# Shaping a minibinder against ATP synthase subunit delta

A lone tyrosine sits among the arginines and small hydrophobic side chains of a mostly helical site on ATP synthase subunit delta from Lacticaseibacillus. This site is the target of a 93-residue minibinder.

Target sequence: MAVTDRDAAPRYGKALFEAAQDQQALSAVSEQLAQVNAVIKATPELMPALASNNLTEADKTDLMGLLTKDSGELVKNLVQILMANGRILGLPAVIEDFSDRFDEATSHVEATVTTAVPLTEGQTQAMNQALAKQLNAKTVGITCVVDPAVIGGVKVQSNDLVIDGTVKTRLAKLRQQLLTN

Starting design: DEEFWKKLRSIFKLVLAFFEDLVEEAEEESEDEDEEDEEDKEEIFEEAREEAYRLLKQQLGGSSSSFSEEELEDLATQIVLQVAYYYYYFIAR

In silico complex, binder last:
Amino acid sequence: MAVTDRDAAPRYGKALFEAAQDQQALSAVSEQLAQVNAVIKATPELMPALASNNLTEADKTDLMGLLTKDSGELVKNLVQILMANGRILGLPAVIEDFSDRFDEATSHVEATVTTAVPLTEGQTQAMNQALAKQLNAKTVGITCVVDPAVIGGVKVQSNDLVIDGTVKTRLAKLRQQLLTN
Amino acid sequence: DEEFWKKLRSIFKLVLAFFEDLVEEAEEESEDEDEEDEEDKEEIFEEAREEAYRLLKQQLGGSSSSFSEEELEDLATQIVLQVAYYYYYFIAR
């Protein structure tokens, strides 16, 4: 046995991570992979069936559909290439590798916060905590930019996503927390 | 347009991982004979090309795609040529 599924997993995890990062979809992929893990756990017979030589290609496609039912194209493609290379039993290890990379990349996040008026130190700290939670980061470095032309309150930009006034639900809560003193 | 290139880059990255896995498997099984090495390289290329084509068809060939099957096959070939070039020039030093 020259290469194990575990030995191959970092290669696929890196590919998934970099592709998700390029598409600005790290958080979405992380959530989708958590759902894939949940399906694996809830259906213990699924992974052995996918690894089996006893199923047709059509049967395996149906089972992969169950596994990635709520996943985007990137996660579906990952599962497909693992199946094509006989690595499907390595999928949990690939998910773990992605999660490790995701955790490292989001442990400190730089964000630019654009507001109509300067934030106080207290408002900046509250924003930091709220953004850390929303971005799944341990810490957030905030660069504050004041632009009176900003319409609708607060605009937040980070590598993973842009949150502006058009994303009302998430920003409305943050803005209310910062302005209710 | 931007979405198209993002899809191609994601396919490139996934196909590269697939290609690397195949190359490593082939190297562990056979190191010795030049003829087997060339046959392995050709087989690896074709397997990667078939998988690249499958991914492209899934992402770009769905509904009213502007790509013919011949164009998707050509694109798959170009992706794997770039993957192989990248692997042998930058990874397998």
């Amino acid at each position: 046995m020259a290469v194990t599924d575990r030995d191959a997993a970092p290669r696929y995890g890196k590919a998934l991570f970099e592709a998700a990062q390029d598409q600005q979809a790290l958080s979405a992929v992380s959530e989708q992979l958590a759902q894939v893990n949940a399906v694996i756990k809830a259906t213990p017979e699924l992974m052995p069936a996918l690894a089996s030589n006893n199923l047709t290609e059509a049967d395996k496609t149906d089972l992969m559909g169950l596994l990635t039912k709520d996943s985007g194209e990137l996660v579906k493609n990952l599962v497909q290439i693992l199946m094509a290379n006989g690595r499907i039993l390595g999928l949990p290890a690939v998910i773990e590798d992605f999660s490790d990379r995701f955790d490292e990349a989001t442990s400190h996040v730089e964000a630019t916060v654009t507001t109509a008026v300067p934030l106080t130190e207290g408002q900046t700290q509250a924003m930091n905590q709220a953004l850390a939670k929303q971005l799944n980061a341990k810490t957030v470095g905030i660069t504050c930019v004041v632009d009176p032309a900003v319409i609708g309150g607060v605009k937040v930009q980070s590598n993973d996503l842009v949150i502006d006034g058009t994303v009302k639900t998430r920003l409305a809560k943050l803005r209310q927390q910062l302005l209710t003193n | 347009d931007e979405e198209f290139w993002k899809k191609l880059r994601s396919i490139f990255k996934l196909v590269l991982a697939f290609f690397e896995d195949l190359v490593e498997e082939a190297e562990e099984e056979s190191e010795d004979e030049d003829e087997e090495d060339e046959e392995d390289k050709e087989e690896i290329f074709e397997e990667a090309r078939e998988e690249a084509y499958r991914l492209l068809k899934q992402q770009l060939g769905g509904s009213s795609s502007s790509f013919s099957e011949e164009e998707l096959e050509d694109l798959a070939t170009q992706i794997v040529l770039q993957v192989a070039y990248y692997y042998y020039y930058f990874i397998a030093r």

All structures and outcomes here are computed predictions, untested by experiment.

The binder's first helix makes most of the starting contacts, with D21 hydrogen-bonding to that tyrosine, target Y12. Its second helix rests against target N77, Q80 and I81. Each round makes replacements in the best design so far and is judged against it.

## Round 1: E24D+E51D

The E24D+E51D variant is dropped, as it is predicted to bind far worse. Beforehand, binder E24 forms a salt bridge with target R11, and binder E51 hydrogen-bonds to target Q80 and touches I81. Afterward, the binder cannot be placed reliably. Both replacements keep the charge and shorten the side chain, so reach or helix stability may matter at one position or both.

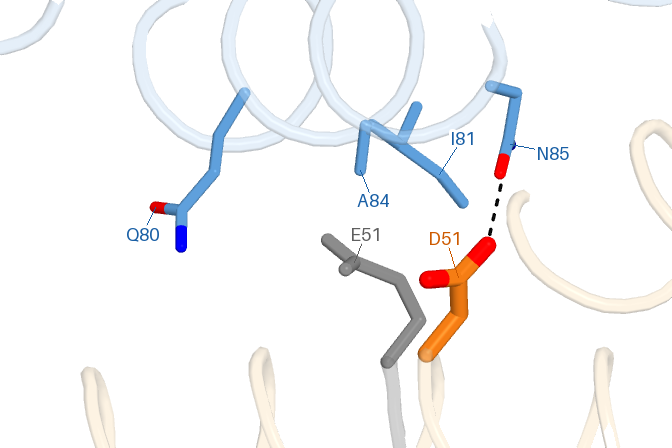
E51D beside target Q80, I81, A84 and N85, with the old side chain gray, the new one orange and target residues blue. In every panel, a dashed line is a polar contact in that particular model; only those that persist from model to model count as bonds in the text.

## Round 2: E24W+E25Q

E24W+E25Q improves predicted binding and is carried forward. On the first helix, the new tryptophan trades the salt bridge with target R11 for packing against target T4, D7 and A8. Binder Q25 gives up a salt bridge with target R87 and hydrogen-bonds to the backbone of target N85, which an amide can do as a donor. Either exchange could account for the gain.

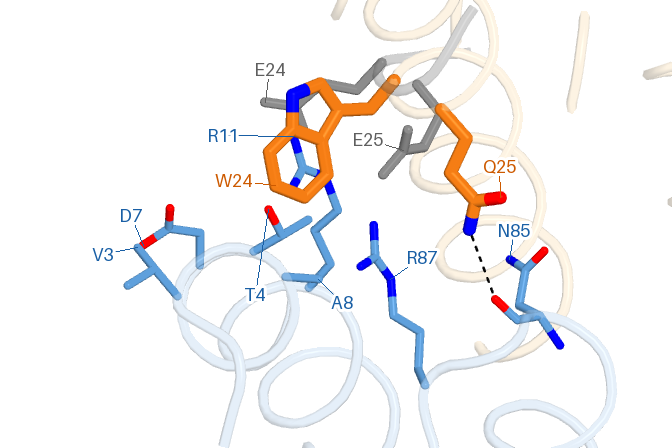
E24W+E25Q with target T4, D7, A8, R11, N85 and R87.

## Round 3: K13W+L22S

K13W+L22S is probably tighter than the best design so far, by prediction, and both replacements stay. Binder W13 covers the same target residues as the lysine, A15, E18 and A19, where a broad ring may bury the alanines better. Binder S22 turns a leucine's contact with target N85 into a hydrogen bond, a plausible match for that polar side chain.

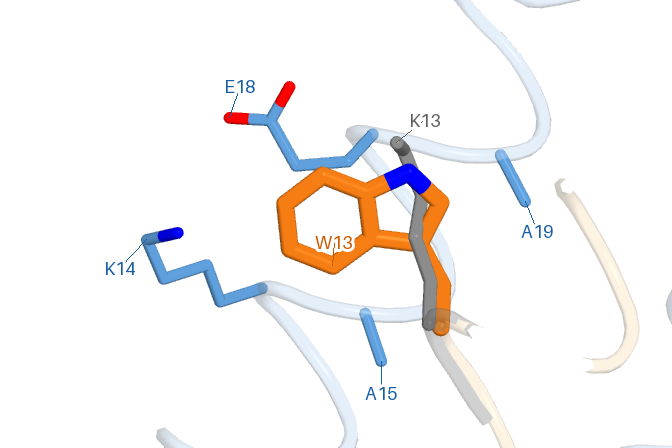
K13W against target K14, A15, E18 and A19.

## Round 4: K7H+F18S

With K7H+F18S, predicted binding moves sharply downward. Binder K7 only grazes target E73, and histidine finds no lasting partner. Binder F18 lies against target A84 and N85, whereas serine offers just a hydrogen bond to N85. Binder S22 and Q25 also lose their bonds to that asparagine, suggesting that the ring helps seat this stretch of helix.

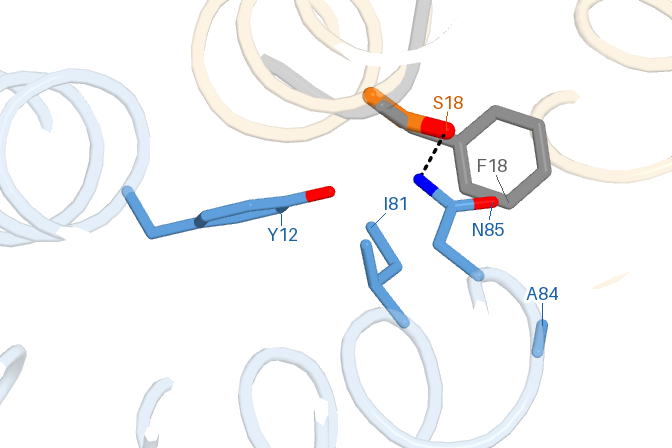
F18S among target Y12, I81, A84 and N85.

## Round 5: A17G+E51M

The A17G+E51M variant is set aside, with worse predicted binding. Binder A17 rests on target Y12, which glycine hardly reaches, and binder position 51 shifts from target A84 to I81. Binder L14 also loses contact with target L74, N77 and L78. A more flexible first helix or a shifted second helix could be responsible.

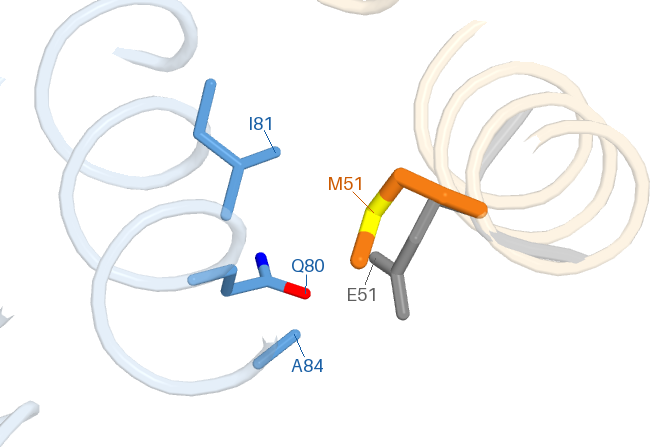
E51M near target Q80, I81 and A84, with the old binder laid onto the new pose.

## Round 6: L14Q+A17K

L14Q+A17K greatly weakens predicted binding, leaving no dependable arrangement of the complex. Binder L14 normally nestles among target L74, N77, L78 and I81, and binder A17 sits against target Y12. A polar amide probably suits the first, largely hydrophobic patch poorly, and a long lysine may crowd the second.

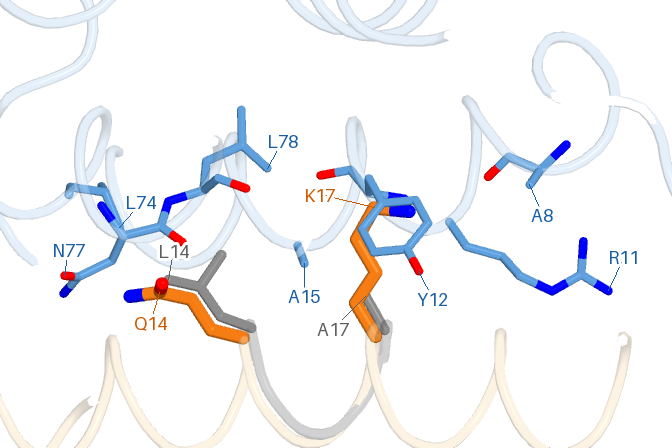
L14Q+A17K laid onto the earlier design's pose, with target R11, Y12, A15, L74, N77 and L78.

## Round 7: A17V+L55R

The prediction flags A17V+L55R as probably looser than the best design so far. Binder V17 touches target R11 and A15 as well as Y12. On the second helix, arginine adds hydrogen bonds to target N77 and Q80 where leucine simply leans on N77. Yet binder L14 loses target N77 and L78, so the larger side chains may gain their contacts at the expense of existing packing.

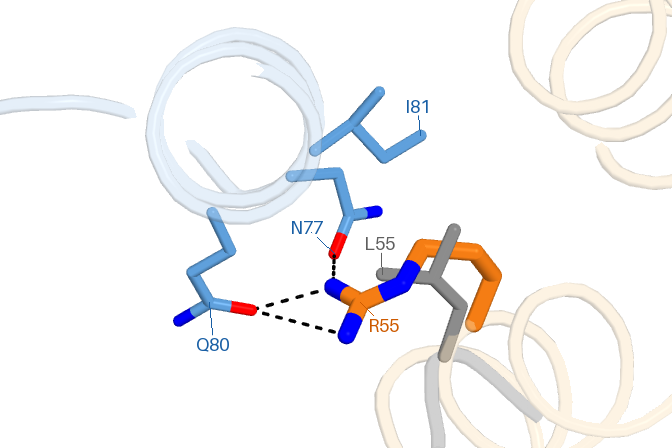
L55R beside target N77, Q80 and I81.

## Round 8: R9S+Q25H

For R9S+Q25H, the direction of predicted binding is downward. Binder position 9 exchanges a salt bridge with target D22 for a hydrogen bond. Binder H25 lacks the glutamine's bond to the backbone of target N85 and only brushes R87. Polar contacts thin out at both ends of the first helix, and either loss may matter.

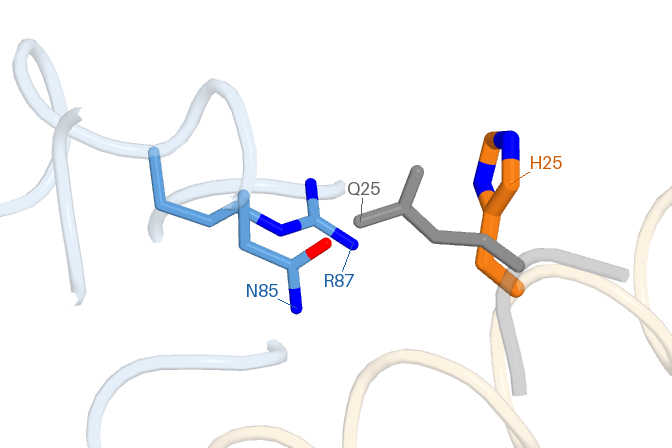
Q25H with target N85 and R87.

## Round 9: E20K+E51D

The E20K+E51D variant is discarded: it is modelled as binding far worse, with no trustworthy placement. Binder E20 pairs with target R11, so lysine would bring like charges together. Binder E51, which touches target A84, is shortened as in round 1, so the charge reversal cannot take the blame alone.

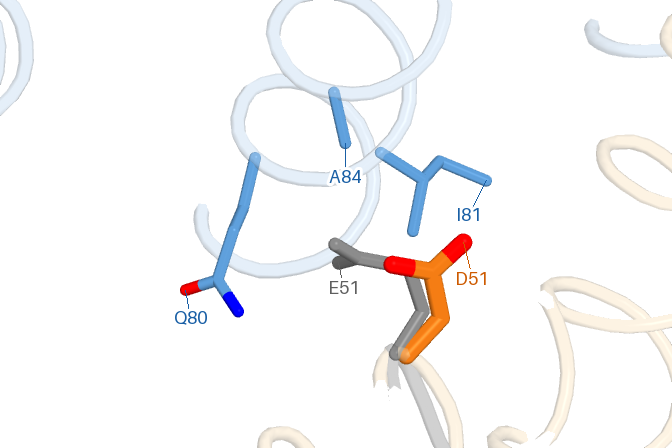
E51D laid onto the earlier design's pose, near target Q80, I81 and A84.

## Round 10: E20V+R54Y

E20V+R54Y severely weakens computed binding, and the binder's position becomes uncertain. Valine cannot keep the salt bridge from binder E20 to target R11, and it is less at home in a helix. Tyrosine puts a rigid ring where binder R54 lies along target Q80. Either could unsettle the complex.

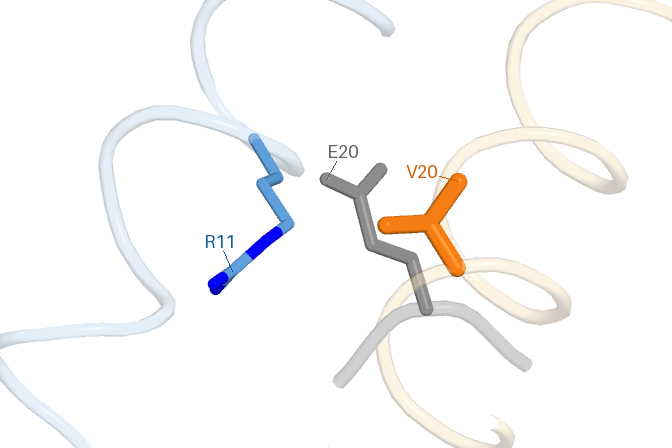
E20V beside target R11.

## Round 11: R9N+D21M

R9N+D21M is expected to be much looser than the best design so far, and no convincing complex emerges. Binder D21 hydrogen-bonds to target Y12 and forms a salt bridge with target R87, roles that methionine cannot fill. Asparagine at binder position 9 also removes the charge facing target D22. Losing these polar anchors is a likely explanation.

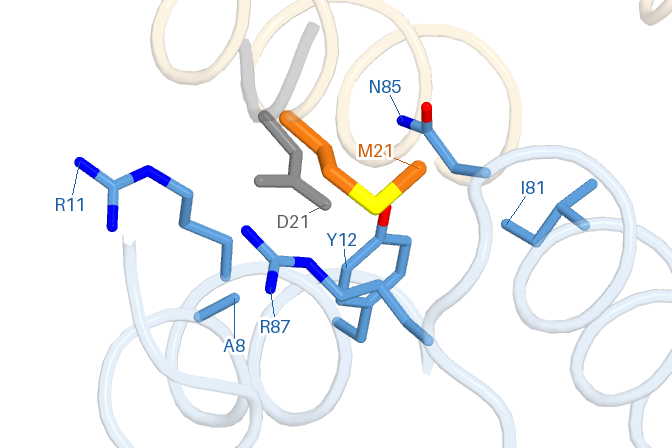
D21M laid onto the earlier design's pose, among target R11, Y12, N85 and R87.

## Round 12: S22R+E51Y

S22R+E51Y sends predicted binding steeply downward. Binder R22 still touches target N85 but lacks the serine's hydrogen bond. Binder Y51 meets target A84, as the glutamate does, while binder F18 loses its contact there. This corner of the site may have little room for extra bulk.

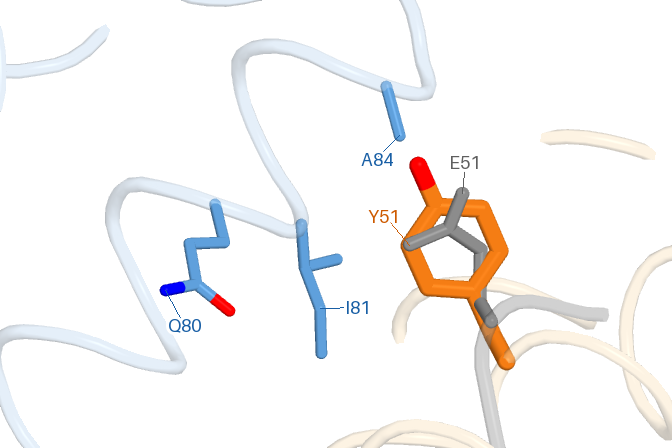
E51Y against target Q80, I81 and A84.

## Round 13: R9H+S10E

The R9H+S10E variant shows no clear gain or loss in predicted binding and is not kept. Histidine gives up the salt bridge from binder R9 to target D22. Binder E10 reaches farther than serine, packing against target A19 and L74 and hydrogen-bonding to Q23 and N77. The two effects may cancel.

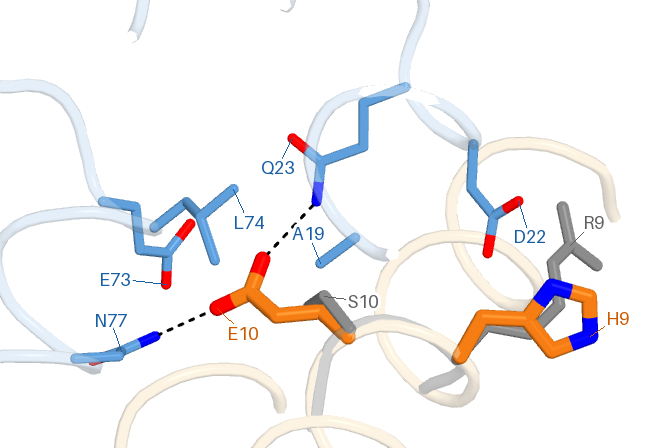
R9H+S10E with target A19, D22, Q23, L74 and N77.

## Round 14: W13K+Q25E

W13K+Q25E weakens predicted binding. Both replacements restore starting residues. Binder K13 still meets target A15, E18 and A19, while binder E25 regains the salt bridge with target R87 in place of the bond to the N85 backbone. The result supports the ring, the amide or both, and shows that an added salt bridge does not guarantee a better design.

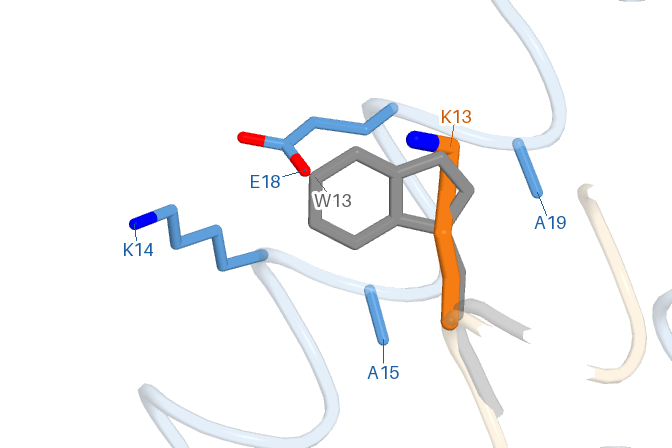
W13K against target K14, A15, E18 and A19.

## Round 15: A17E+E20M

The prediction marks A17E+E20M as probably far looser than the best design so far, with no settled binding position. Glutamate brings bulk and charge to the close contact between binder A17 and target Y12. Methionine removes the pairing of binder E20 with target R11. Moving the acid one helical turn apparently does not compensate.

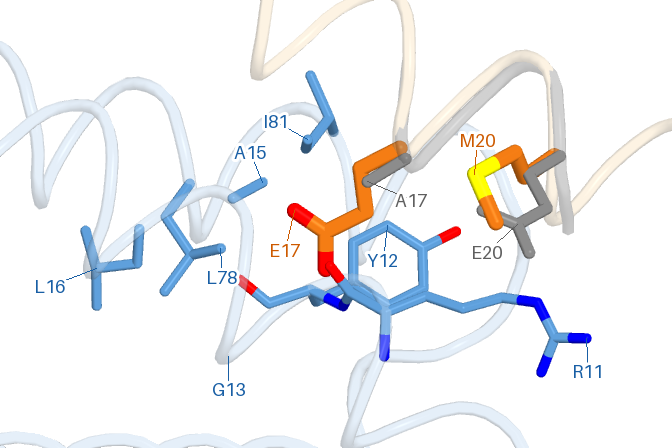
A17E+E20M laid onto the earlier design's pose, with target R11, Y12, A15, L78 and I81.

## Round 16: W24D+E28A

With W24D+E28A, predicted binding moves upward, and the pair is carried forward. Binder D24 replaces the tryptophan's packing against target V3, D7 and R11 with a salt bridge to R11. Binder A28 only skims the target's first residues, where glutamate rests on V3. The gain comes although binder Q25 loses its contacts with target R87 and the N85 backbone.

Aspartate at binder position 24 also appears in round 1. That casts suspicion on E51D for the earlier loss, though the surrounding sequence differs.

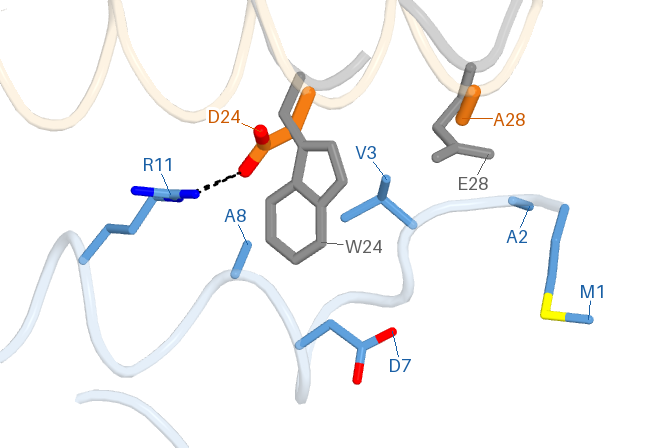
W24D+E28A near target M1, A2, V3, D7 and R11.

## Round 17: W13Y+Q59L

The W13Y+Q59L variant is dropped for worse predicted binding. Binder Y13 keeps the contacts with target A15, E18 and A19, using a smaller ring. On the second helix, leucine scarcely reaches target E73, which binder Q59 contacts, and binder L14 loses target L74. Reduced coverage or a poorer match to the acid could explain the decline.

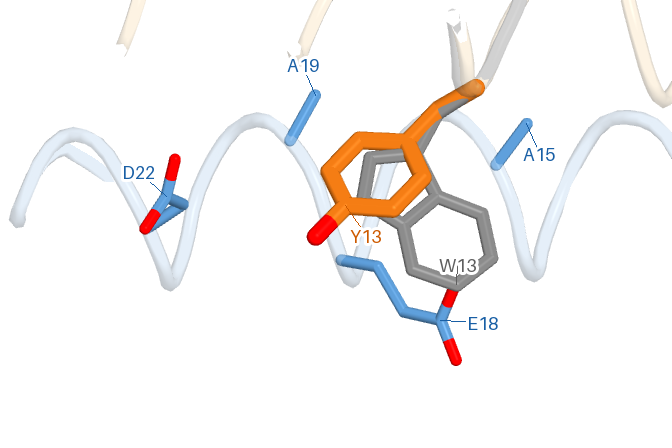
W13Y against target A15, E18, A19 and D22.

## Round 18: W5R+E36L

W5R+E36L improves predicted binding and is kept. Neither binder position 5, in the first helix, nor 36, in a loop, holds a lasting target contact before or after. Elsewhere, binder K7 gains a salt bridge with target E73, and binder Q25 loses a hydrogen bond to target N85. The contacts do not clearly explain the gain.

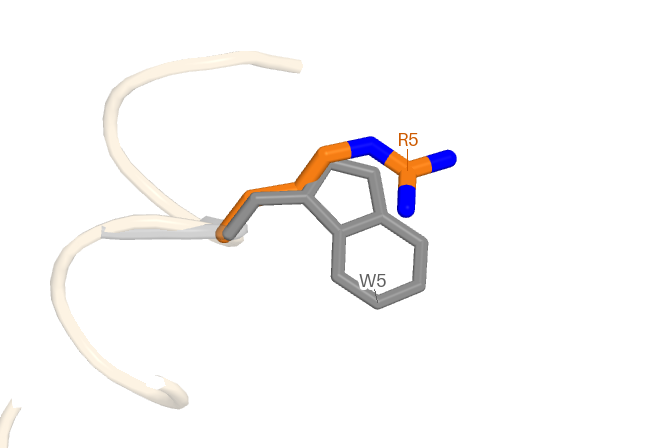
W5R, with no target residue close enough to be drawn.

## What this target wants from a binder

The best design overall comes from round 18 and is predicted to bind far better than the start, with a confidently modelled interface. It carries W5R+K13W+L22S+E24D+E25Q+E28A+E36L.

Final design: DEEFRKKLRSIFWLVLAFFEDSVDQAEAESEDEDELDEEDKEEIFEEAREEAYRLLKQQLGGSSSSFSEEELEDLATQIVLQVAYYYYYFIAR

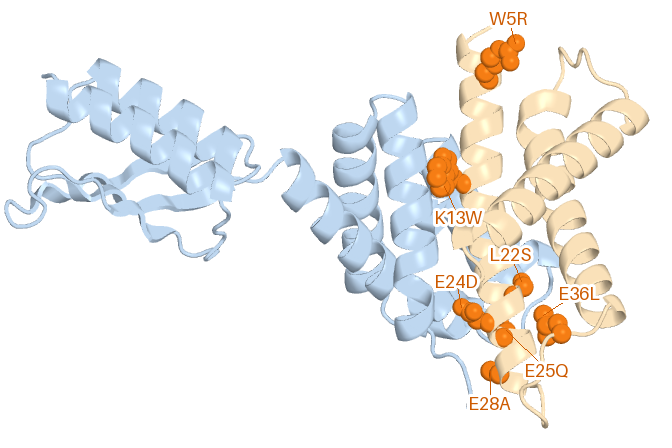
The whole final complex, with the target pale blue, the binder pale orange and side chains that differ from the start as orange spheres.

Because the replacements come in pairs, preferences at single positions are inferences. The predictions favor a first helix with a hydrophobic center: tryptophan at 13 over target A15 and A19, leucine at 14 among target L74, L78 and I81, alanine at 17 against target Y12, and phenylalanine at 18 on target A84 and N85.

Around that center, they favor matched polar groups. Binder acids at 20 and 24 face target R11, binder D21 engages target Y12, N85 and R87, and a small serine at 22 bonds to target N85. Binder K7 and R9 pair with target E73 and D22. The second helix adds E51, L55, Q58 and Q59 against target A84, N77, Q80 and E73, respectively.

The predictions disfavor variants that make binder position 14 or 18 polar, change the size of A17, remove the acid at 20 or 21, or swap E51 for a shorter or more hydrophobic side chain. They also warn against adding contacts at the cost of the packing around binder L14 and F18.